Designing a minibinder against a bacterial GIY-YIG protein

The target is a bacterial GIY-YIG domain-containing protein, or possibly one domain of it.

Target sequence: MKQPAVYILASQRNGTLYIGVTSNLVQRVYQHREILADGFSKQYGVKMLVWFEQHDTMESAIAREKAMKKWHRQWKINLIETQNPEWRDLWDDIIA

Starting binder, 63 residues: SEEEKIRKALRIMGIPVEVLDNPRYGGELRALLRREIEALKRGDDEESDRYYHLVEELVERNQ

Modelled complex:
Amino acid sequence: MKQPAVYILASQRNGTLYIGVTSNLVQRVYQHREILADGFSKQYGVKMLVWFEQHDTMESAIAREKAMKKWHRQWKINLIETQNPEWRDLWDDIIA
Amino acid sequence: SEEEKIRKALRIMGIPVEVLDNPRYGGELRALLRREIEALKRGDDEESDRYYHLVEELVERNQ
Repeated sequence: MKQPAVYILASQRNGTLYIGVTSNLVQRVYQHREILADGFSKQYGVKMLVWFEQHDTMESAIAREKAMKKWHRQWKINLIETQNPEWRDLWDDIIA
Repeated sequence: SEEEKIRKALRIMGIPVEVLDNPRYGGELRALLRREIEALKRGDDEESDRYYHLVEELVERNQ
């Protein structure tokens, strides 16, 4: 199932942020979680999905992702907190 | 093991694991997946994403 999306992973509340783009949000986030969860090393880099934005096309998603990567950190935090003030892991939301 | 993780990554992406045995690009596919997995394990999300997209492109190119 194709889901063009821009997403943000965070190591923790106010932690390290990664902005990515994908043609299949569930598939990509699941891969992050399953590859890292398969051992005793979960603490090494398991990250939360803290924000995402669905797009109709990859072109739109890529343009958005490129713009967001140039943002000041505080703007990224503000974006996250507008819809996810508690910095919940949204994984359960996208697989429901 | 590395091989188990490579096969898992392919299953998650919906790519048949038998593609690894394809003589035209199976070796390249395996190398890209190894690098993606290693980047994931060291927390290098930008590099893991780069190899993930290269895997998608390789498979698309050879369908």

The target site includes a helical stretch from Gln27 to Leu36, strand residues such as Tyr7, Tyr18 and Val21, and nearby loops. All structures and binding effects here are computed, not measured. Each mutant is compared with the parent sequence, the best design so far.

The starting binder has no reliable pose, so its contacts are unknown. Does changing its lysine 8 to arginine and glutamate 56 to lysine improve or spoil binding?

Prediction: It tends to spoil it. The pose stays uncertain, leaving no contacts to explain why.

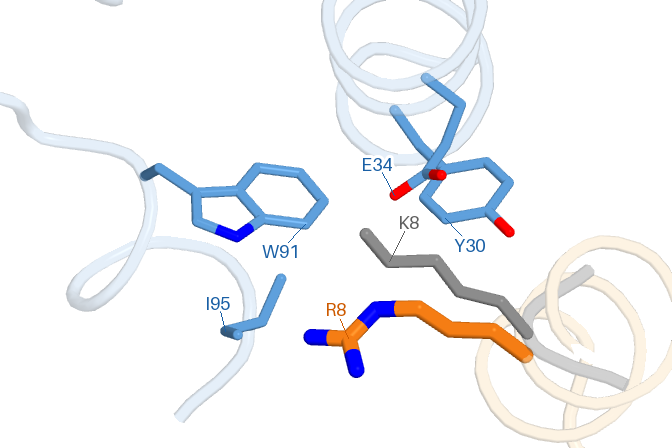
Lysine 8 (gray) to arginine (orange) near target Tyr30 and Glu34 (blue), with the old binder laid onto the new pose. Each close-up shows one of several predicted models, with close polar atoms joined by dashes; the description keeps to bonds found in a majority of the models.

Should I prioritize alanine 9 to threonine with aspartate 45 to phenylalanine?

Prediction: Yes; binding rises, and this becomes the parent sequence. A defined pose appears, with Thr9 packing against and hydrogen-bonding to target Gln31. Phe45 nestles against target Tyr18, His32 and Val46, and its backbone hydrogen-bonds to Tyr18. A ring plausibly suits this patch better than a carboxylate, though either substitution could be responsible.

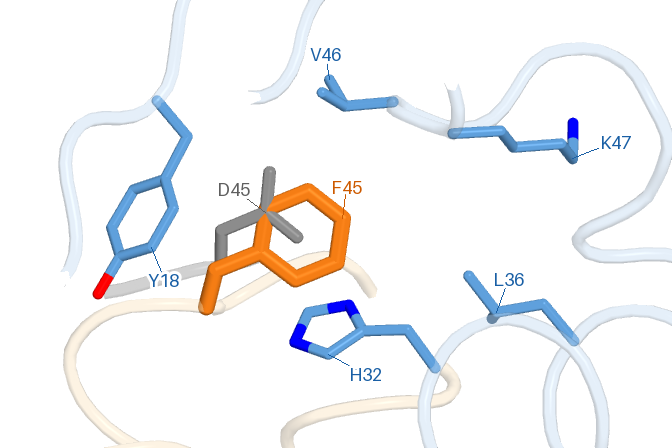
Aspartate 45 to phenylalanine among target Tyr18, His32 and Val46.

In binder helix 4, Asp49 packs against and hydrogen-bonds to target Tyr18 and forms a salt bridge with Arg28. Binder Tyr52 rests on target Arg28 and Gln31. Would aspartate 49 to methionine with tyrosine 52 to tryptophan make binding worse or better?

Prediction: Worse. The pose becomes unreliable, perhaps through lost charge pairing or added bulk.

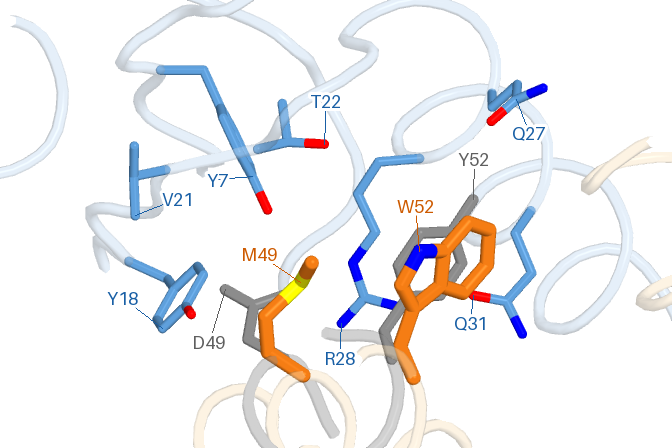
Aspartate 49 to methionine and tyrosine 52 to tryptophan near target Tyr18, Arg28 and Gln31.

At the same positions, do aspartate 49 to tryptophan and tyrosine 52 to glutamine give a better or worse binder?

Prediction: A far worse binder, with no settled pose. Removing both the carboxylate and the neighboring ring may leave target Arg28 poorly partnered.

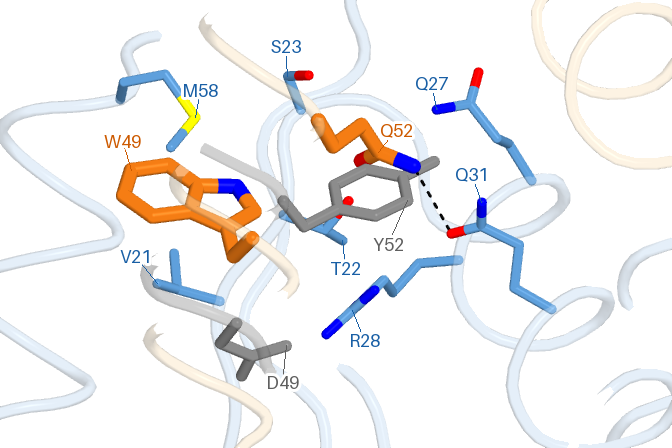
Aspartate 49 to tryptophan and tyrosine 52 to glutamine near target Val21, Arg28 and Gln31.

Ile12, in binder helix 1, lies against target Gln27, Tyr30, Gln31 and Glu34. Would isoleucine 12 to valine with aspartate 49 to methionine make binding weaker or stronger?

Prediction: Much weaker, most likely. The binder cannot be placed reliably, and either substitution could contribute.

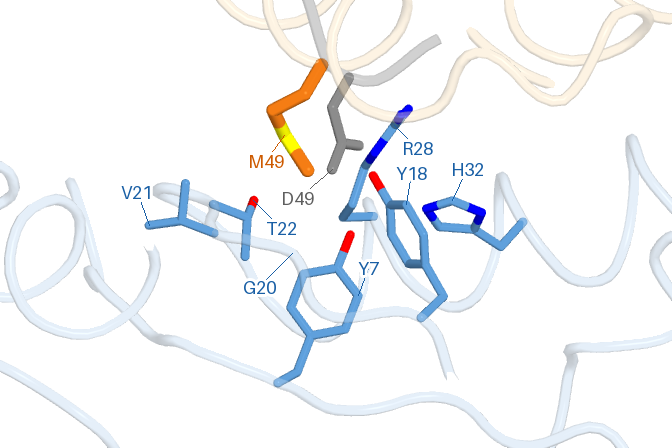
Aspartate 49 to methionine near target Tyr7, Tyr18 and Arg28.

Lys41, in binder helix 3, only grazes target Ile35 and Leu36. Does lysine 41 to leucine improve or spoil binding?

Prediction: It tends to improve it, and the substitution is kept. Leu41 packs against target Ile35, a hydrophobic surface that probably prefers a nonpolar partner.

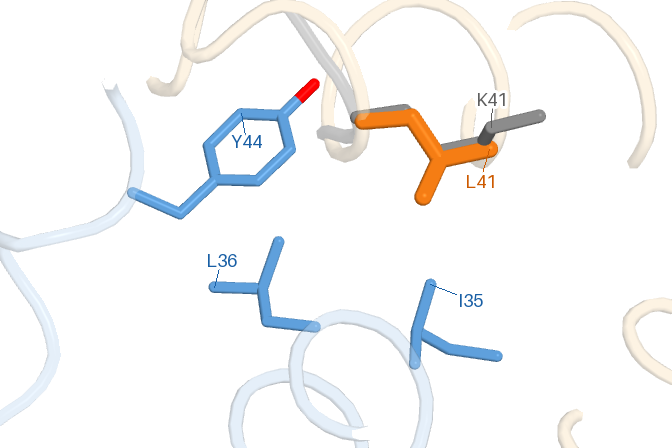
Lysine 41 to leucine beside target Ile35 and Leu36.

Should I prioritize tyrosine 52 to phenylalanine, where the binder's ring meets target Arg28 and Gln31?

Prediction: No particular reason; binding is about unchanged, and the parent sequence stays. Phe52 touches the same residues, suggesting that the hydroxyl adds little.

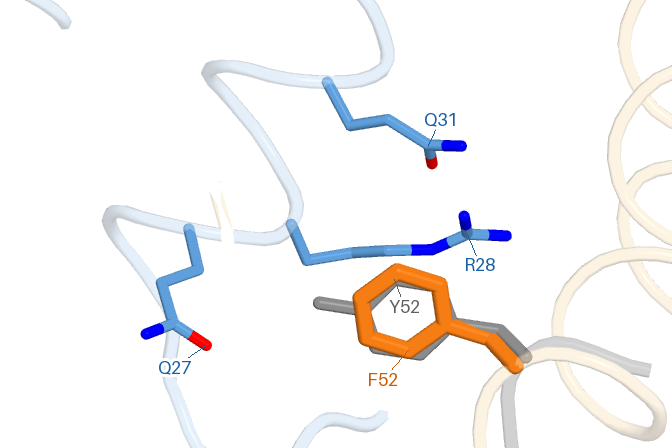
Tyrosine 52 to phenylalanine beside target Gln27, Arg28 and Gln31.

Binder Asp49 still engages target Tyr18 and Arg28. Would aspartate 49 to methionine alone make binding worse or better?

Prediction: Far worse, and the pose is no longer dependable. Methionine can supply neither the salt bridge nor a comparable hydrogen bond, which likely explains the loss.

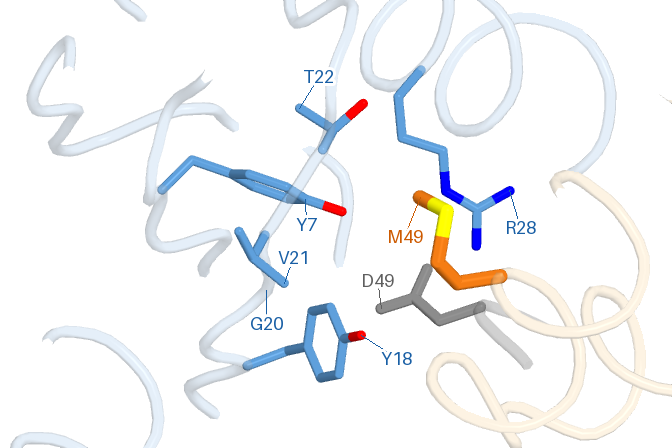
Aspartate 49 to methionine near target Tyr18, Val21 and Arg28.

Binder Ile12 spans the target helix from Gln27 to Glu34. Does isoleucine 12 to valine alone give a better or worse binder?

Prediction: A worse binder. Val12 retains target Gln27, Tyr30 and Gln31 but misses Glu34, so isoleucine's extra carbon appears to fill useful space.

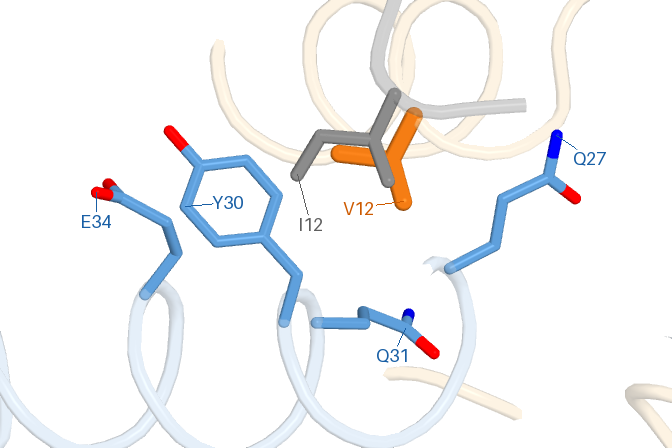
Isoleucine 12 to valine with target Gln27, Tyr30, Gln31 and Glu34.

Lys8, in binder helix 1, leans on target Glu34 and forms salt bridges with Glu34 and Asp38. Would lysine 8 to tyrosine make binding weaker or stronger?

Prediction: Weaker, most likely. Tyr8 still leans on target Glu34 and hydrogen-bonds to it and Tyr30, but this apparently cannot replace charge pairing. Binder Thr9, Ile12 and Asp49 also lose packing against target Gln31, Glu34 and Tyr18, respectively.

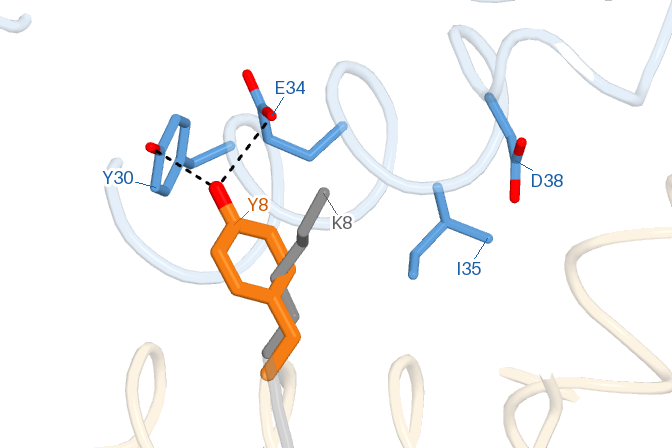
Lysine 8 to tyrosine near target Tyr30, Glu34 and Asp38.

Binder Tyr52 covers target Arg28 and Gln31. Does tyrosine 52 to glutamate improve or spoil binding?

Prediction: It tends to spoil it badly, leaving no clear pose. Although an acid could pair with arginine, this position seems to need a ring's packing surface.

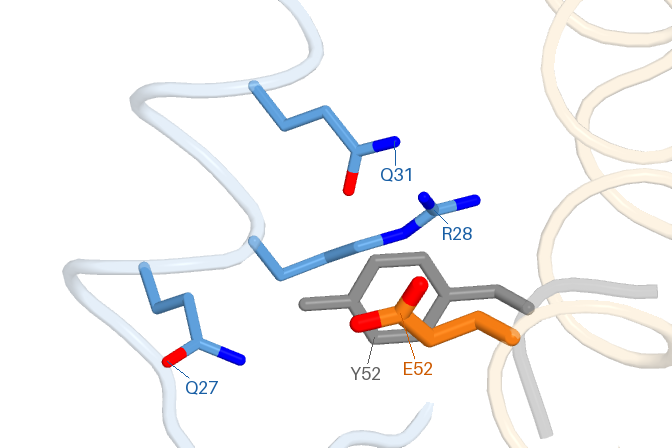
Tyrosine 52 to glutamate beside target Arg28 and Gln31.

Binder Leu41 touches target Ile35, while Ser48 in helix 4 hydrogen-bonds to target Arg28. Should I prioritize leucine 41 to lysine with serine 48 to alanine?

Prediction: No; binding falls sharply and the pose becomes uncertain. An earlier parent sequence had a defined pose and differs from this mutant only at position 48, suggesting that the serine hydroxyl matters.

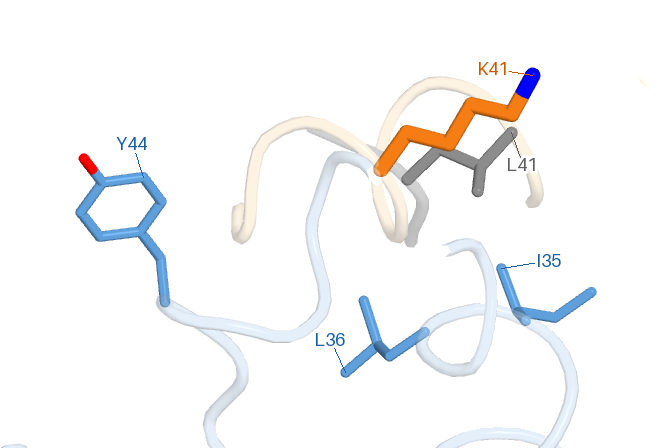
Leucine 41 to lysine beside target Ile35 and Leu36.

Glu36, in binder helix 3, forms a salt bridge with target Arg28 and a hydrogen bond with Gln31. Would glutamate 36 to asparagine make binding worse or better?

Prediction: Better, and the substitution is carried forward. Asn36 keeps the hydrogen bond but gives up the salt bridge, so its contacts do not explain the gain.

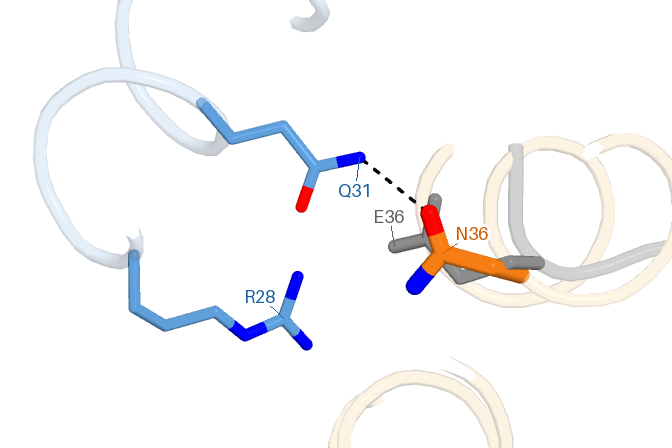
Glutamate 36 to asparagine near target Arg28 and Gln31.

Binder Lys8 pairs with target Glu34, while binder Asp49 pairs with target Arg28 and now hydrogen-bonds to both Tyr7 and Tyr18. Do lysine 8 to tyrosine and aspartate 49 to methionine give a better or worse binder?

Prediction: A far worse binder, without a trustworthy pose. Each substitution is unfavorable alone, probably because each removes a complementary charge.

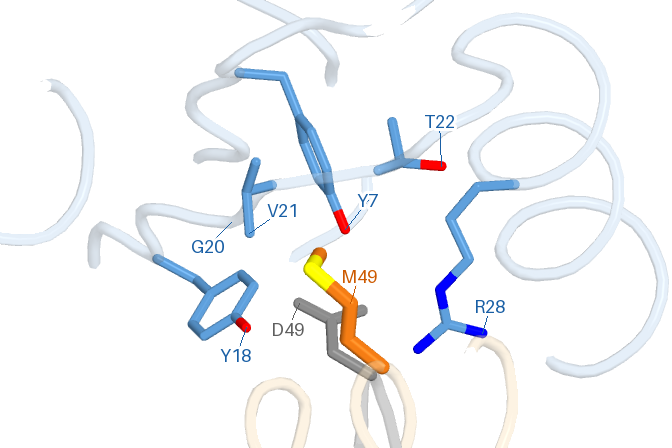
Aspartate 49 to methionine near target Tyr7, Tyr18 and Arg28, with the mutant laid onto the earlier design's pose.

Starting from those same contacts, would aspartate 49 to arginine make binding weaker or stronger?

Prediction: Weaker, most likely. Arg49 rests against target Val21, which apparently does not make up for the lost bonds to Tyr7, Tyr18 and Arg28.

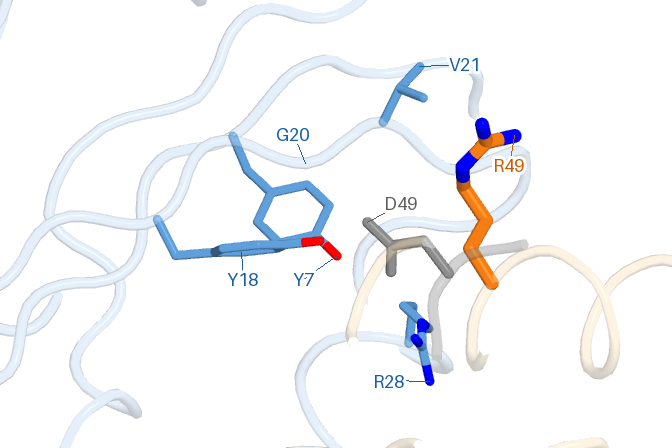
Aspartate 49 to arginine near target Tyr18, Val21 and Arg28.

Binder Tyr52 sits on target Arg28 and Gln31, while its neighbor His53 makes no lasting target contact. Does tyrosine 52 to phenylalanine with histidine 53 to isoleucine improve or spoil binding?

Prediction: It tends to improve it greatly, and both are kept. Phe52 adds target Gln27 to its contacts, and Ile53 reaches target Met58. Binder Asp49 gains a hydrogen bond to the backbone of target Val21. The backbone of binder Glu46 bonds to target Tyr18, although its side chain nears the like-charged Glu65. Since Phe52 alone is neutral in an earlier parent sequence, hydrophobic packing by Ile53 is the likelier cause, though the pair may cooperate.

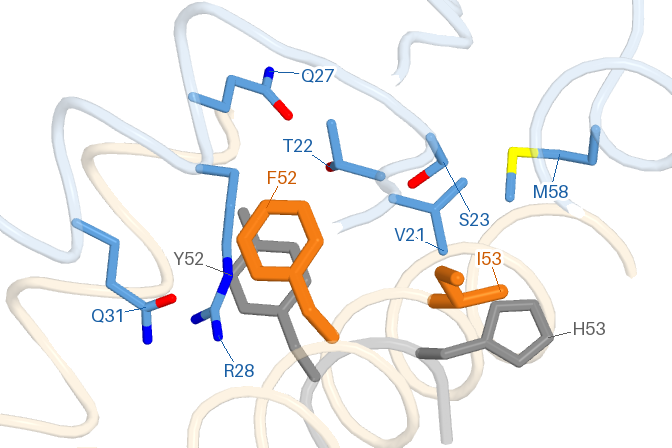
Tyrosine 52 to phenylalanine and histidine 53 to isoleucine near target Gln27, Arg28 and Met58.

Binder Lys8 pairs with target Glu34, and binder Ser48 hydrogen-bonds to target Arg28. Should I prioritize lysine 8 to threonine with serine 48 to glutamate?

Prediction: No; binding falls steeply, and no convincing pose remains. A lost salt bridge, crowding at position 48, or both could be responsible.

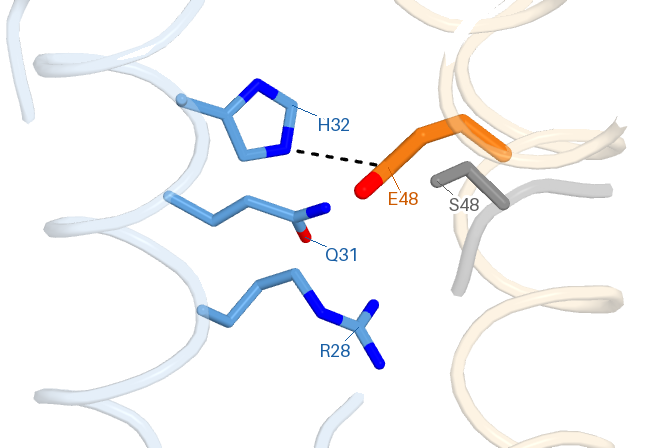
Serine 48 to glutamate near target Arg28, Gln31 and His32.

The best design carries Thr9, Asn36, Leu41, Phe45, Phe52 and Ile53. It has a confidently modelled interface and is predicted to bind far better than the start.

Final sequence: SEEEKIRKTLRIMGIPVEVLDNPRYGGELRALLRRNIEALLRGDFEESDRYFILVEELVERNQ

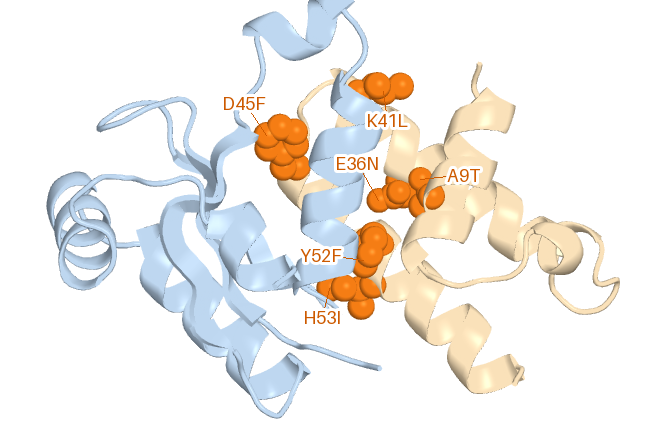
The final complex, with the target pale blue, the binder pale orange and side chains that differ from the start as orange spheres.

The predictions favor a binder whose helix 4 surrounds target Arg28 with an aspartate at 49, a serine at 48 and a phenylalanine or tyrosine ring at 52. Around this center they favor nonpolar side chains, with Phe45 against target Tyr18 and His32, Ile53 against Met58, and Leu41 against Ile35. Along the target helix, they favor a positive charge at binder position 8 for Glu34, isoleucine's full reach at 12, and neutral hydrogen-bonding groups at 9 and 36 for Gln31. Support for Thr9, Phe45 and Ile53 comes only from paired substitutions.

The predictions disfavor replacing binder Asp49 with a hydrophobic or positive residue, trading the ring at 52 for an acid, shortening Ile12, or giving up the charge of Lys8 or the hydroxyl of Ser48.